# Designing a minibinder for a FeoA-like domain

The target is the ferrous iron transporter FeoA-like domain-containing protein from Neisseriaceae.

Target sequence: MSAITLNQLEKNQVYQIQEIAPSAEFGELDWSVTQRLQDLGFVRGQTVEIVARGVFGVGPYAVRLGNLSQFSLRRAEAQKVLCVAVQAA

Starting binder sequence: SEEAFEEFRELMPKYAEIFGLPKEEALEIIEKYEKLLEEGKFEEVEERLEEFVEFLKAMAKEQLDYGEVAKKLEKAKSKLEKIKILIEALAAQ

This is the structural model for those sequences.
């Protein structure tokens, strides 16, 4: 079962967050981006879904975390969030 | 058309400001639209614009009194007009 990044998820399907990976795109600020995502609830085991895919493939993405919170993530932020499919029942 | 592309391009600075989008990403969006038009891929343009409408609706439903927005969207004659309505509504708050 391969992890895929949040920006690549199928729309309106529930996935589970596996981890937040480091990214060279943010340089020295990468640690703080990871911390902010975790503070928002992007943590291992949390469920997530894409409500709307990125604009022309660029982003941002409308993301629902759990069944309540919705966020707008930039492509670079979404690429840090590794997800796996949730098995049906 | 040239007019539709110009209208789309004019909306991108406001869109980028609302969502904190870097200039290079806003430019990338404009370039992708333009390239599809140059290649005559009009059905793909409509699909990409529909996706853009869906993103903006998702954000509008969370942030606005969507009932008034929905009424304006019913009168819209194109996806670009819907995008304009949604961006203007989101910018107004």
């Amino acid at each position: 079962m391969s992890a895929i990044t949040l920006n690549q998820l199928e729309k309106n399907q529930v996935y589970q967050i596996q981890e937040i990976a480091p990214s060279a795109e943010f340089g020295e600020l990468d640690w703080s981006v990871t911390q902010r995502l975790q503070d928002l609830g992007f943590v291992r085991g949390q469920t997530v879904e894409i409500v709307a895919r990125g604009v022309f493939g660029v982003g941002p993405y409308a993301v629902r975390l759990g069944n309540l919170s919705q966020f707008s993530l930039r492509r670079a932020e979404a690429q840090k969030v590794l997800c796996v499919a949730v098995q049906a029942a | 058309s040239e007019e539709a592309f110009e209208e789309f391009r004019e909306l991108m600075p406001k869109y980028a400001e609302i969502f904190g989008l870097p200039k290079e990403e806003a430019l990338e969006i404009i370039e992708k639209y333009e390239k599809l038009l140059e290649e005559g891929k009009f059905e793909e343009v409509e699909e990409r614009l529909e996706e853009f409408v869906e993103f903006l609706k998702a954000m509008a439903k969370e942030q606005l009194d969507y009932g008034e927005v929905a009424k304006k969207l019913e009168k819209a004659k194109s996806k670009l007009e819907k995008i304009k309505i949604l961006i203007e509504a989101l910018a107004a708050q």

All structures and effects described here come from computer modelling of the complex, not from measurement.

## The target's Val55–Pro60 loop and neighbouring strands

In the starting binder, our first reference, Glu28 touches target Val58 and forms a salt bridge with Arg75. Arg48 rests on target Phe56, and Phe55 on Ala52, Pro60, Tyr61 and Ala62. What does E28M/R48E/F55W do?

Prediction: Predicted affinity falls sharply, and no reliable complex emerges. Losing the salt bridge or crowding the site with tryptophan could each contribute.

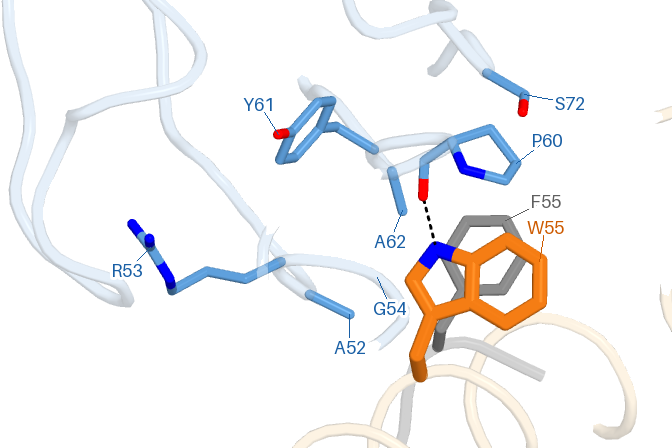
F55W near target Ala52, Pro60, Tyr61 and Ala62, with the old side chain gray, the new one orange and target residues blue. Each close-up shows one of several predicted models, with close polar atoms joined by dashes; some don't hold up in repeat predictions, and the text doesn't count them.

Binder Lys32, in helix 2, lies against target Phe56 and Val58 and hydrogen-bonds to the Phe56 backbone. How does K32L/R48Q/F55M compare?

Prediction: This mutant is expected to hurt. Leu32 keeps only the Phe56 packing, while Gln48 takes up a backbone bond there. Met55 reaches Ala52 and Pro60 but misses Tyr61 and Ala62, suggesting that it covers the patch less well than a ring.

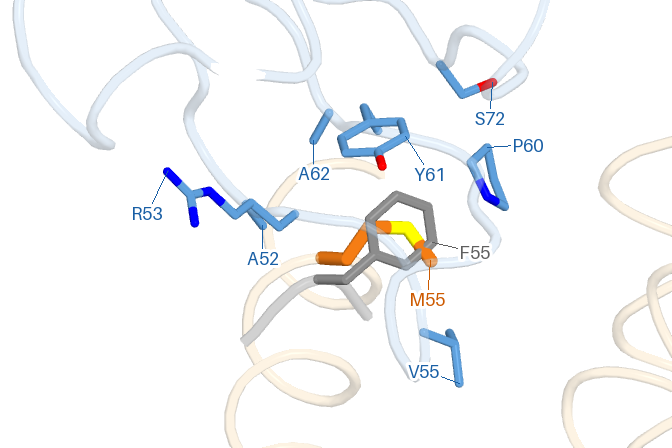
F55M beside target Ala52, Pro60, Tyr61 and Ala62.

The binder's loop residue Gly20 only grazes target Arg74, Glu25 touches Val58, and Arg48 lies on Phe56. What follows from G20R/E25D/R48G?

Prediction: Predicted affinity rises, and this mutant becomes the reference. The backbone of Arg20 bonds to Arg74, and Asp25 stays on Val58. Gly48 hardly reaches the target, and binder Phe8 and Leu49 leave Phe56. The new bond may help, as may removing a bulky arginine, but neither is tested alone.

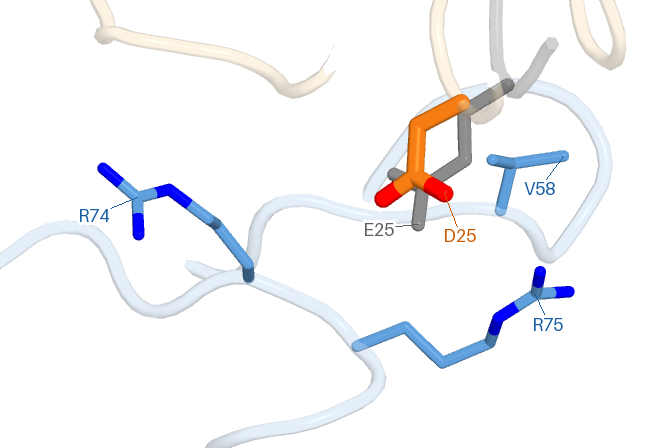
E25D near target Val58, Arg74 and Arg75.

Binder Glu28 pairs with target Arg75, and Leu36, further along helix 2, touches Phe56. What is the effect of E28L/L36R?

Prediction: The pair is predicted to be harmful. Leu28 still meets Val58 and Arg36 meets Phe56, but the salt bridge and the backbone bond from binder Lys32 disappear. Nonpolar contact at position 28 probably cannot substitute for the charge.

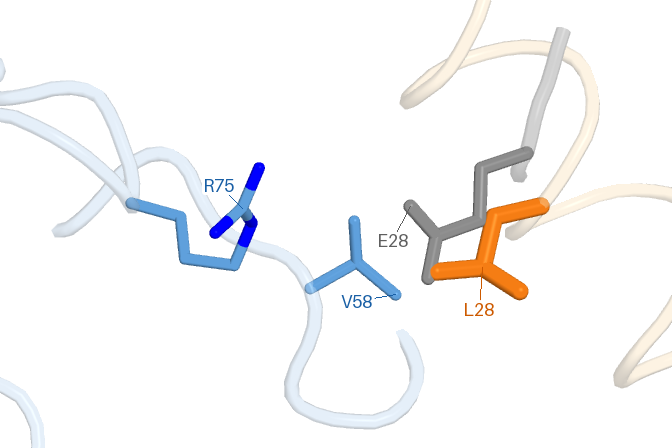
E28L beside target Val58 and Arg75.

In binder helix 3, Gly48 skims target Val55 and Phe56, while Phe55 covers the patch around Ala62. How does G48P/F55Q fare?

Prediction: Expected affinity drops. Pro48 touches Phe56, and Gln55 trades the patch for Gly54 and a bond to the Pro60 backbone. Binder Lys32 loses its hydrogen bond and its Val58 contact. A polar amide likely suits this largely nonpolar surface poorly, and proline may strain the helix.

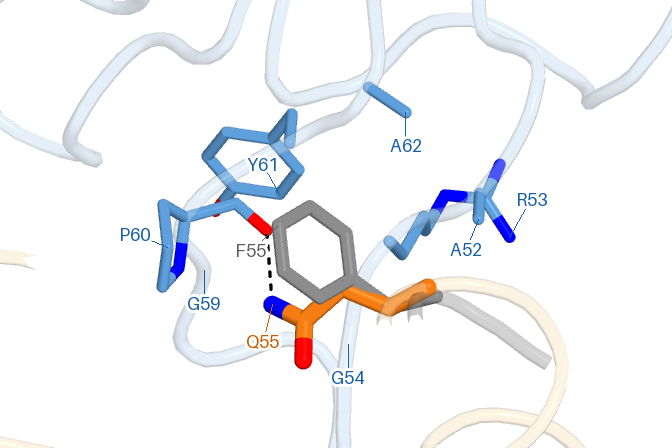
F55Q among target Gly54, Pro60, Tyr61 and Ala62.

Binder Tyr33 rests on target Phe56. Val45 is only just within reach of that ring, as Glu51 is of Arg53, Gly54 and Phe56. What about Y33F/V45I/E51K?

Prediction: These replacements are expected to hurt. Phe33 stays on Phe56, but Ile45 and Lys51 make little contact, and binder Arg20 and Lys32 lose their hydrogen bonds. A positive charge near target Arg53 may be unfavorable.

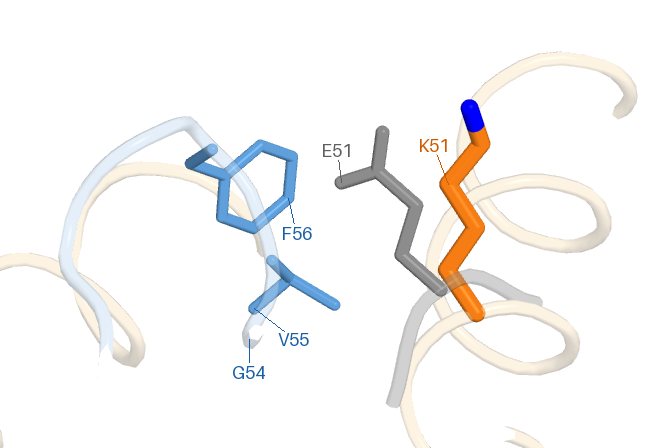
E51K near target Gly54, Val55 and Phe56.

Binder Pro22 sits at the fringe of target Arg74, Tyr33 lies on Phe56, and Gly48 skims it. What does P22M/Y33G/G48N do?

Prediction: Modelled affinity falls, although Met22 reaches target Ala76 and Asn48 touches Phe56. Gly33 offers Phe56 almost nothing, and glycine may also loosen helix 2.

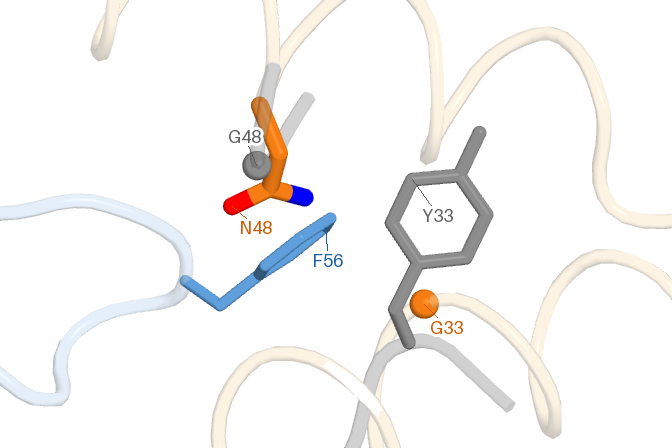
G48N and Y33G around target Phe56.

Binder Phe19 now touches target Ser72, Tyr33 touches Phe56, and Phe55 covers the Ala62 patch. What happens with F19L/Y33E/F55P?

Prediction: The mutant is predicted to be very harmful, with no dependable placement on the target. Three aromatic rings go at once, and proline may distort helix 3.

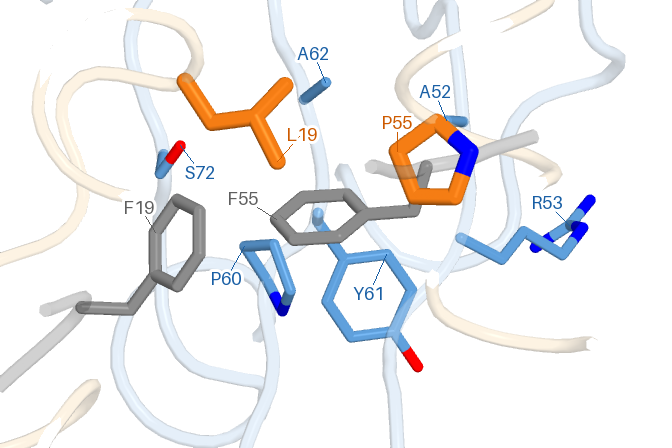
F55P and F19L near target Pro60, Ala62 and Ser72.

Next to binder Phe19 and its Ser72 contact, the Arg20 backbone bonds to target Arg74. Tyr33 remains on Phe56. How does F19R/R20K/Y33F compare?

Prediction: Predicted affinity falls steeply. Arg19 touches Pro60 and bonds to Ser72, and Phe33 adds Val55, but Lys20 has no lasting contact. Binder Lys32 also leaves Val58, and Met59 leaves Ser72. Putting a charge against nonpolar Pro60 is a plausible cost.

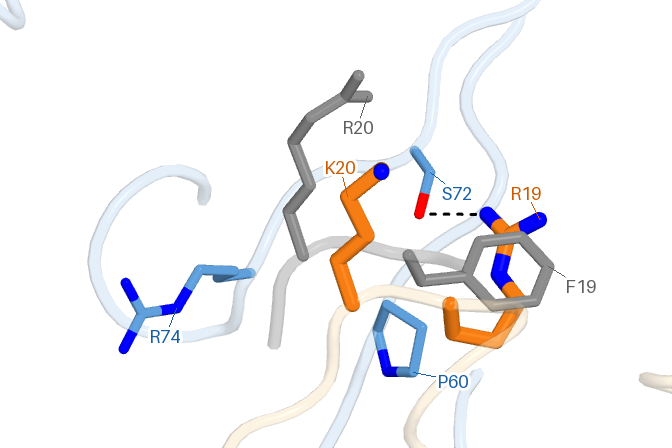
F19R and R20K near target Pro60, Ser72 and Arg74.

Binder Glu28 bridges to target Arg75, Val45 grazes Phe56, and Phe55 lies against Ala52 and Ala62. What follows from E28R/V45I/F55W?

Prediction: This is expected to hurt badly, and the model finds no convincing arrangement. Arg28 could repel Arg75, and tryptophan may be too large. Both Trp55 mutants also remove Glu28, so the two explanations cannot be separated.

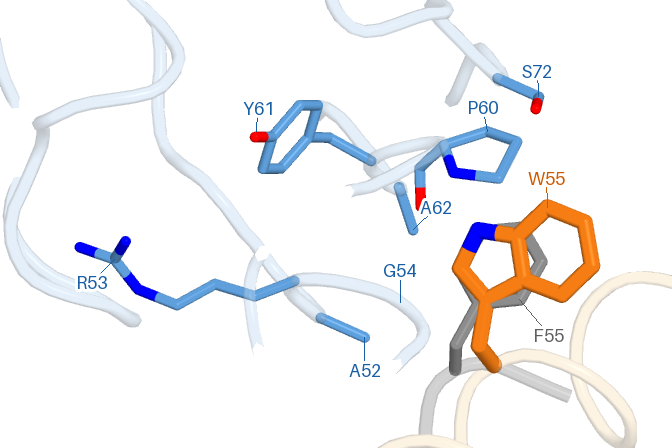
F55W beside target Ala52, Pro60, Tyr61 and Ala62.

Binder Phe52 touches target Val55, one helical turn from Phe55 on its patch, while Arg20 bonds to Arg74. What does R20Q/F52W/F55A do?

Prediction: A large loss of affinity is predicted. Trp52 keeps Val55, but Gln20 and Ala55 scarcely reach the target. Binder Lys32 loses its bond to Phe56, and Ala58 its bond to Gln70. Alanine probably leaves the patch uncovered, unsettling nearby contacts.

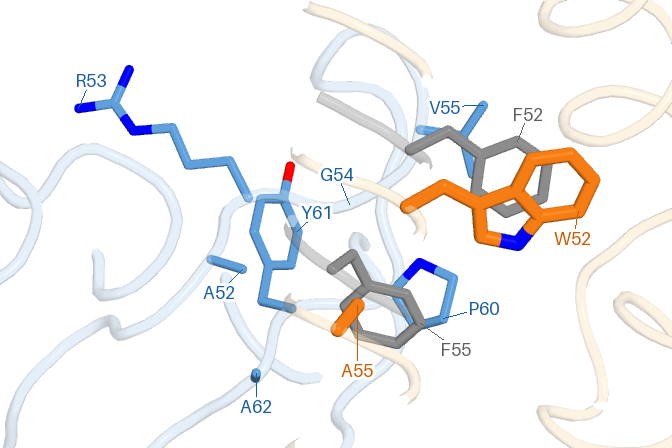
F55A and F52W near target Ala52, Val55, Pro60 and Ala62.

Binder Phe19 touches target Ser72, Leu36 lies on Phe56, and Glu44 brushes that ring. How does F19M/L36F/E44L fare?

Prediction: The mutant is predicted to be harmless but no gain, so the reference stays. Met19 meets Pro60 as binder Tyr15 leaves it, Phe36 keeps Phe56, and Leu44 remains peripheral. Positions 19 and 36 seem to accept these other hydrophobic side chains.

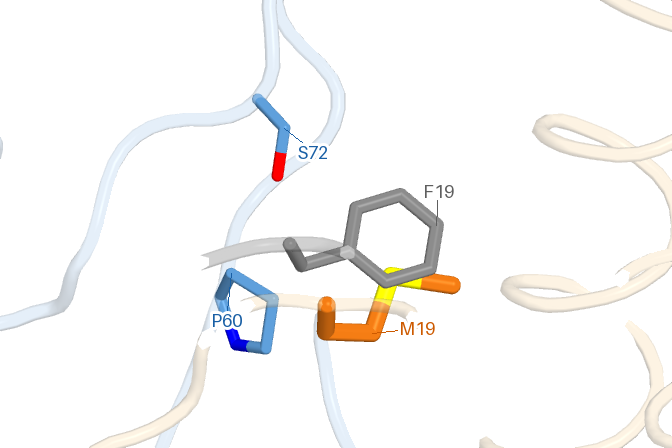
F19M near target Pro60 and Ser72.

## The strand carrying target Gln70 and Ser72

In binder helix 3, Phe52 rests on target Val55 and Met59 on Ser72. What is the effect of F52M/M59E?

Prediction: The pair is expected to help, and it is carried into the new reference. Met52 keeps Val55, Glu59 hydrogen-bonds to Gln70, and binder Glu51 gains a bond to the Phe56 backbone, though Arg20 loses its bond. Glutamate plausibly suits this polar stretch, but Met52 may share the credit.

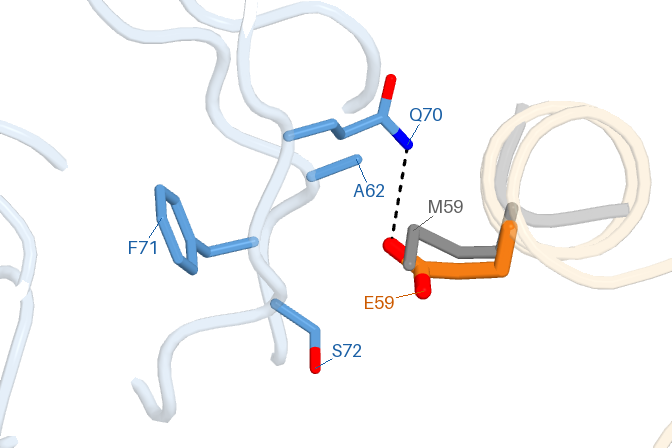
M59E beside target Gln70 and Ser72.

Binder Glu62 touches target Gln70 and forms a salt bridge with Arg64. Glu68 in helix 4 and Ala91 in helix 5 have no persistent target contact. What about E62V/E68P/A91M?

Prediction: Predicted affinity rises, and the reference takes on all three replacements. Val62 keeps Gln70 without the salt bridge, while Pro68 and Met91 stay off the target. The contacts do not explain the gain.

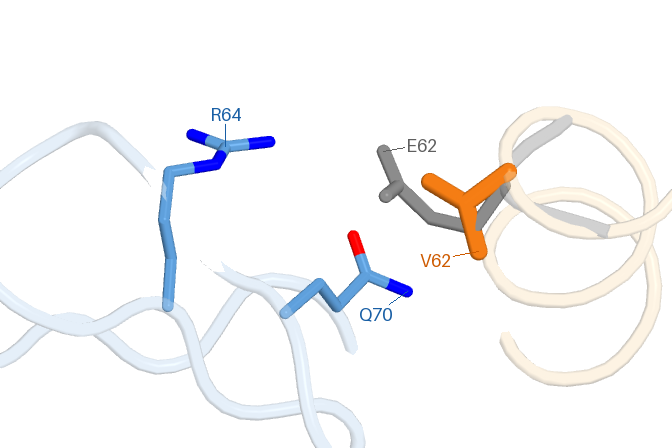
E62V near target Arg64 and Gln70.

## Around target Phe56, Pro60 and Arg75

Binder Tyr33 lies on target Phe56, whereas Phe5 in helix 1 and Ile87 in helix 5 make no regular target contact. What does F5L/Y33F/I87V do?

Prediction: Expected affinity is essentially unchanged, and the reference is retained. Phe33 touches both Val55 and Phe56, binder Lys32 leaves Val58, and Leu5 and Val87 remain apart from the target. The tyrosine hydroxyl appears dispensable, so the earlier Phe33 mutants probably suffered from their other replacements.

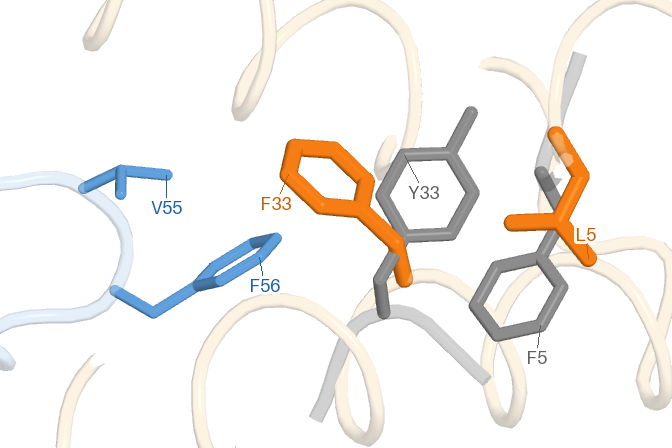
Y33F and F5L, shown with target Val55 and Phe56.

Binder Arg20 now only brushes target Arg74, Glu28 pairs with Arg75, and Tyr33 touches Phe56. How does R20D/E28L/Y33R compare?

Prediction: The combination is predicted to be harmful. Asp20 forms no salt bridge with Arg74, Arg33 stays on Phe56, and Leu28 keeps Val58 but loses Arg75. That lost charge pair, shared with the other Leu28 mutant, is a likely contributor.

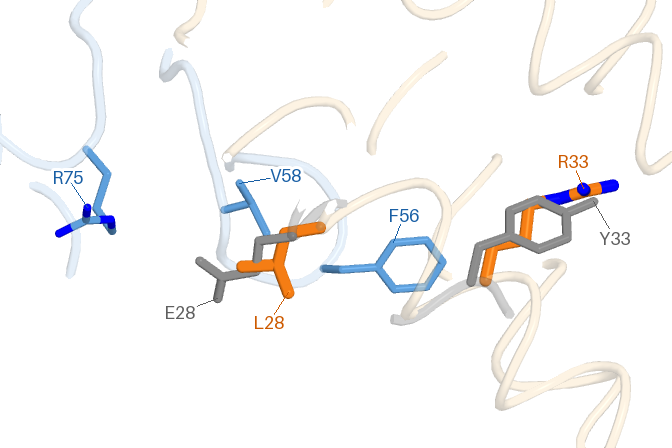
E28L and Y33R near target Phe56, Val58 and Arg75.

Binder Pro22 touches target Arg74. Asp25 lies on Val58 and now bridges to Arg75, and Glu51 bonds to the Phe56 backbone. What follows from P22D/D25Y/E51W?

Prediction: Modelled affinity falls greatly, and the binder's position becomes uncertain. Exchanging two interacting acids for bulky rings could both remove polar bonds and crowd the interface.

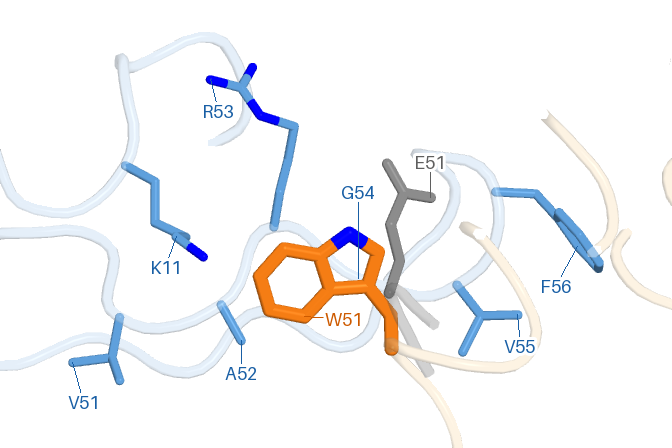
E51W near target Arg53, Gly54, Val55 and Phe56.

Tyr15 and Phe19 of binder helix 1 both rest on target Pro60, and the Ala58 backbone bonds to Gln70. What happens with Y15V/F19Y/A58H?

Prediction: These replacements are expected to hurt severely. Tyr19 keeps Pro60 and His58 bonds to Gln70, but Val15 loses touch with the target, and binder Val62 leaves Gln70. Valine may be too short, and histidine may push helix 3 away from the strand.

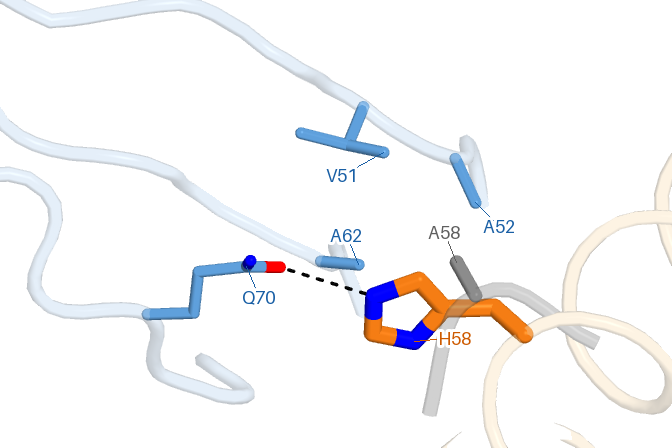
A58H beside target Ala52, Ala62 and Gln70.

## What the target wants

The best design carries G20R/E25D/R48G/F52M/M59E/E62V/E68P/A91M. Its interface is modelled with confidence, and its predicted affinity is far above that of the start.

Final binder sequence: SEEAFEEFRELMPKYAEIFRLPKEDALEIIEKYEKLLEEGKFEEVEEGLEEMVEFLKAEAKVQLDYGPVAKKLEKAKSKLEKIKILIEALMAQ

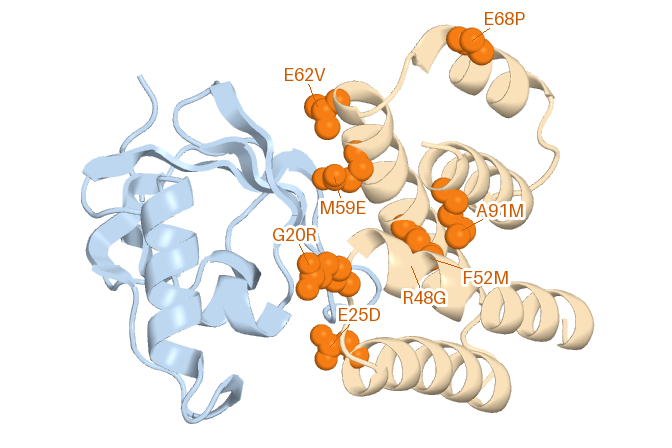
The final complex, with the target pale blue, the binder pale orange and side chains that differ from the start as orange spheres.

Every mutant combines several replacements, so these preferences are inferences. The predictions favor hydrophobic cover for the target's loop: binder Ile29, an aromatic residue at 33 and leucine or phenylalanine at 36 against Phe56, Met52 against Val55, and Tyr15, Phe19 and Leu21 against Pro60. They consistently favor phenylalanine at binder position 55, over target Ala52, Pro60, Tyr61 and Ala62.

Around this core, the favored polar partners are binder Asp25 and Glu28 for target Arg75, Lys32 and Glu51 for the Phe56 backbone, and Glu59 and the Ala58 backbone for Gln70. Binder position 48 appears to need no side chain.

The predictions argue against removing the acid at binder position 28, putting a positive charge at 19 or 51, giving up the ring at 33, or placing proline within helix 3. Above all, they favor keeping Phe55, since every mutant that makes it larger, smaller, more flexible or polar has lower predicted affinity.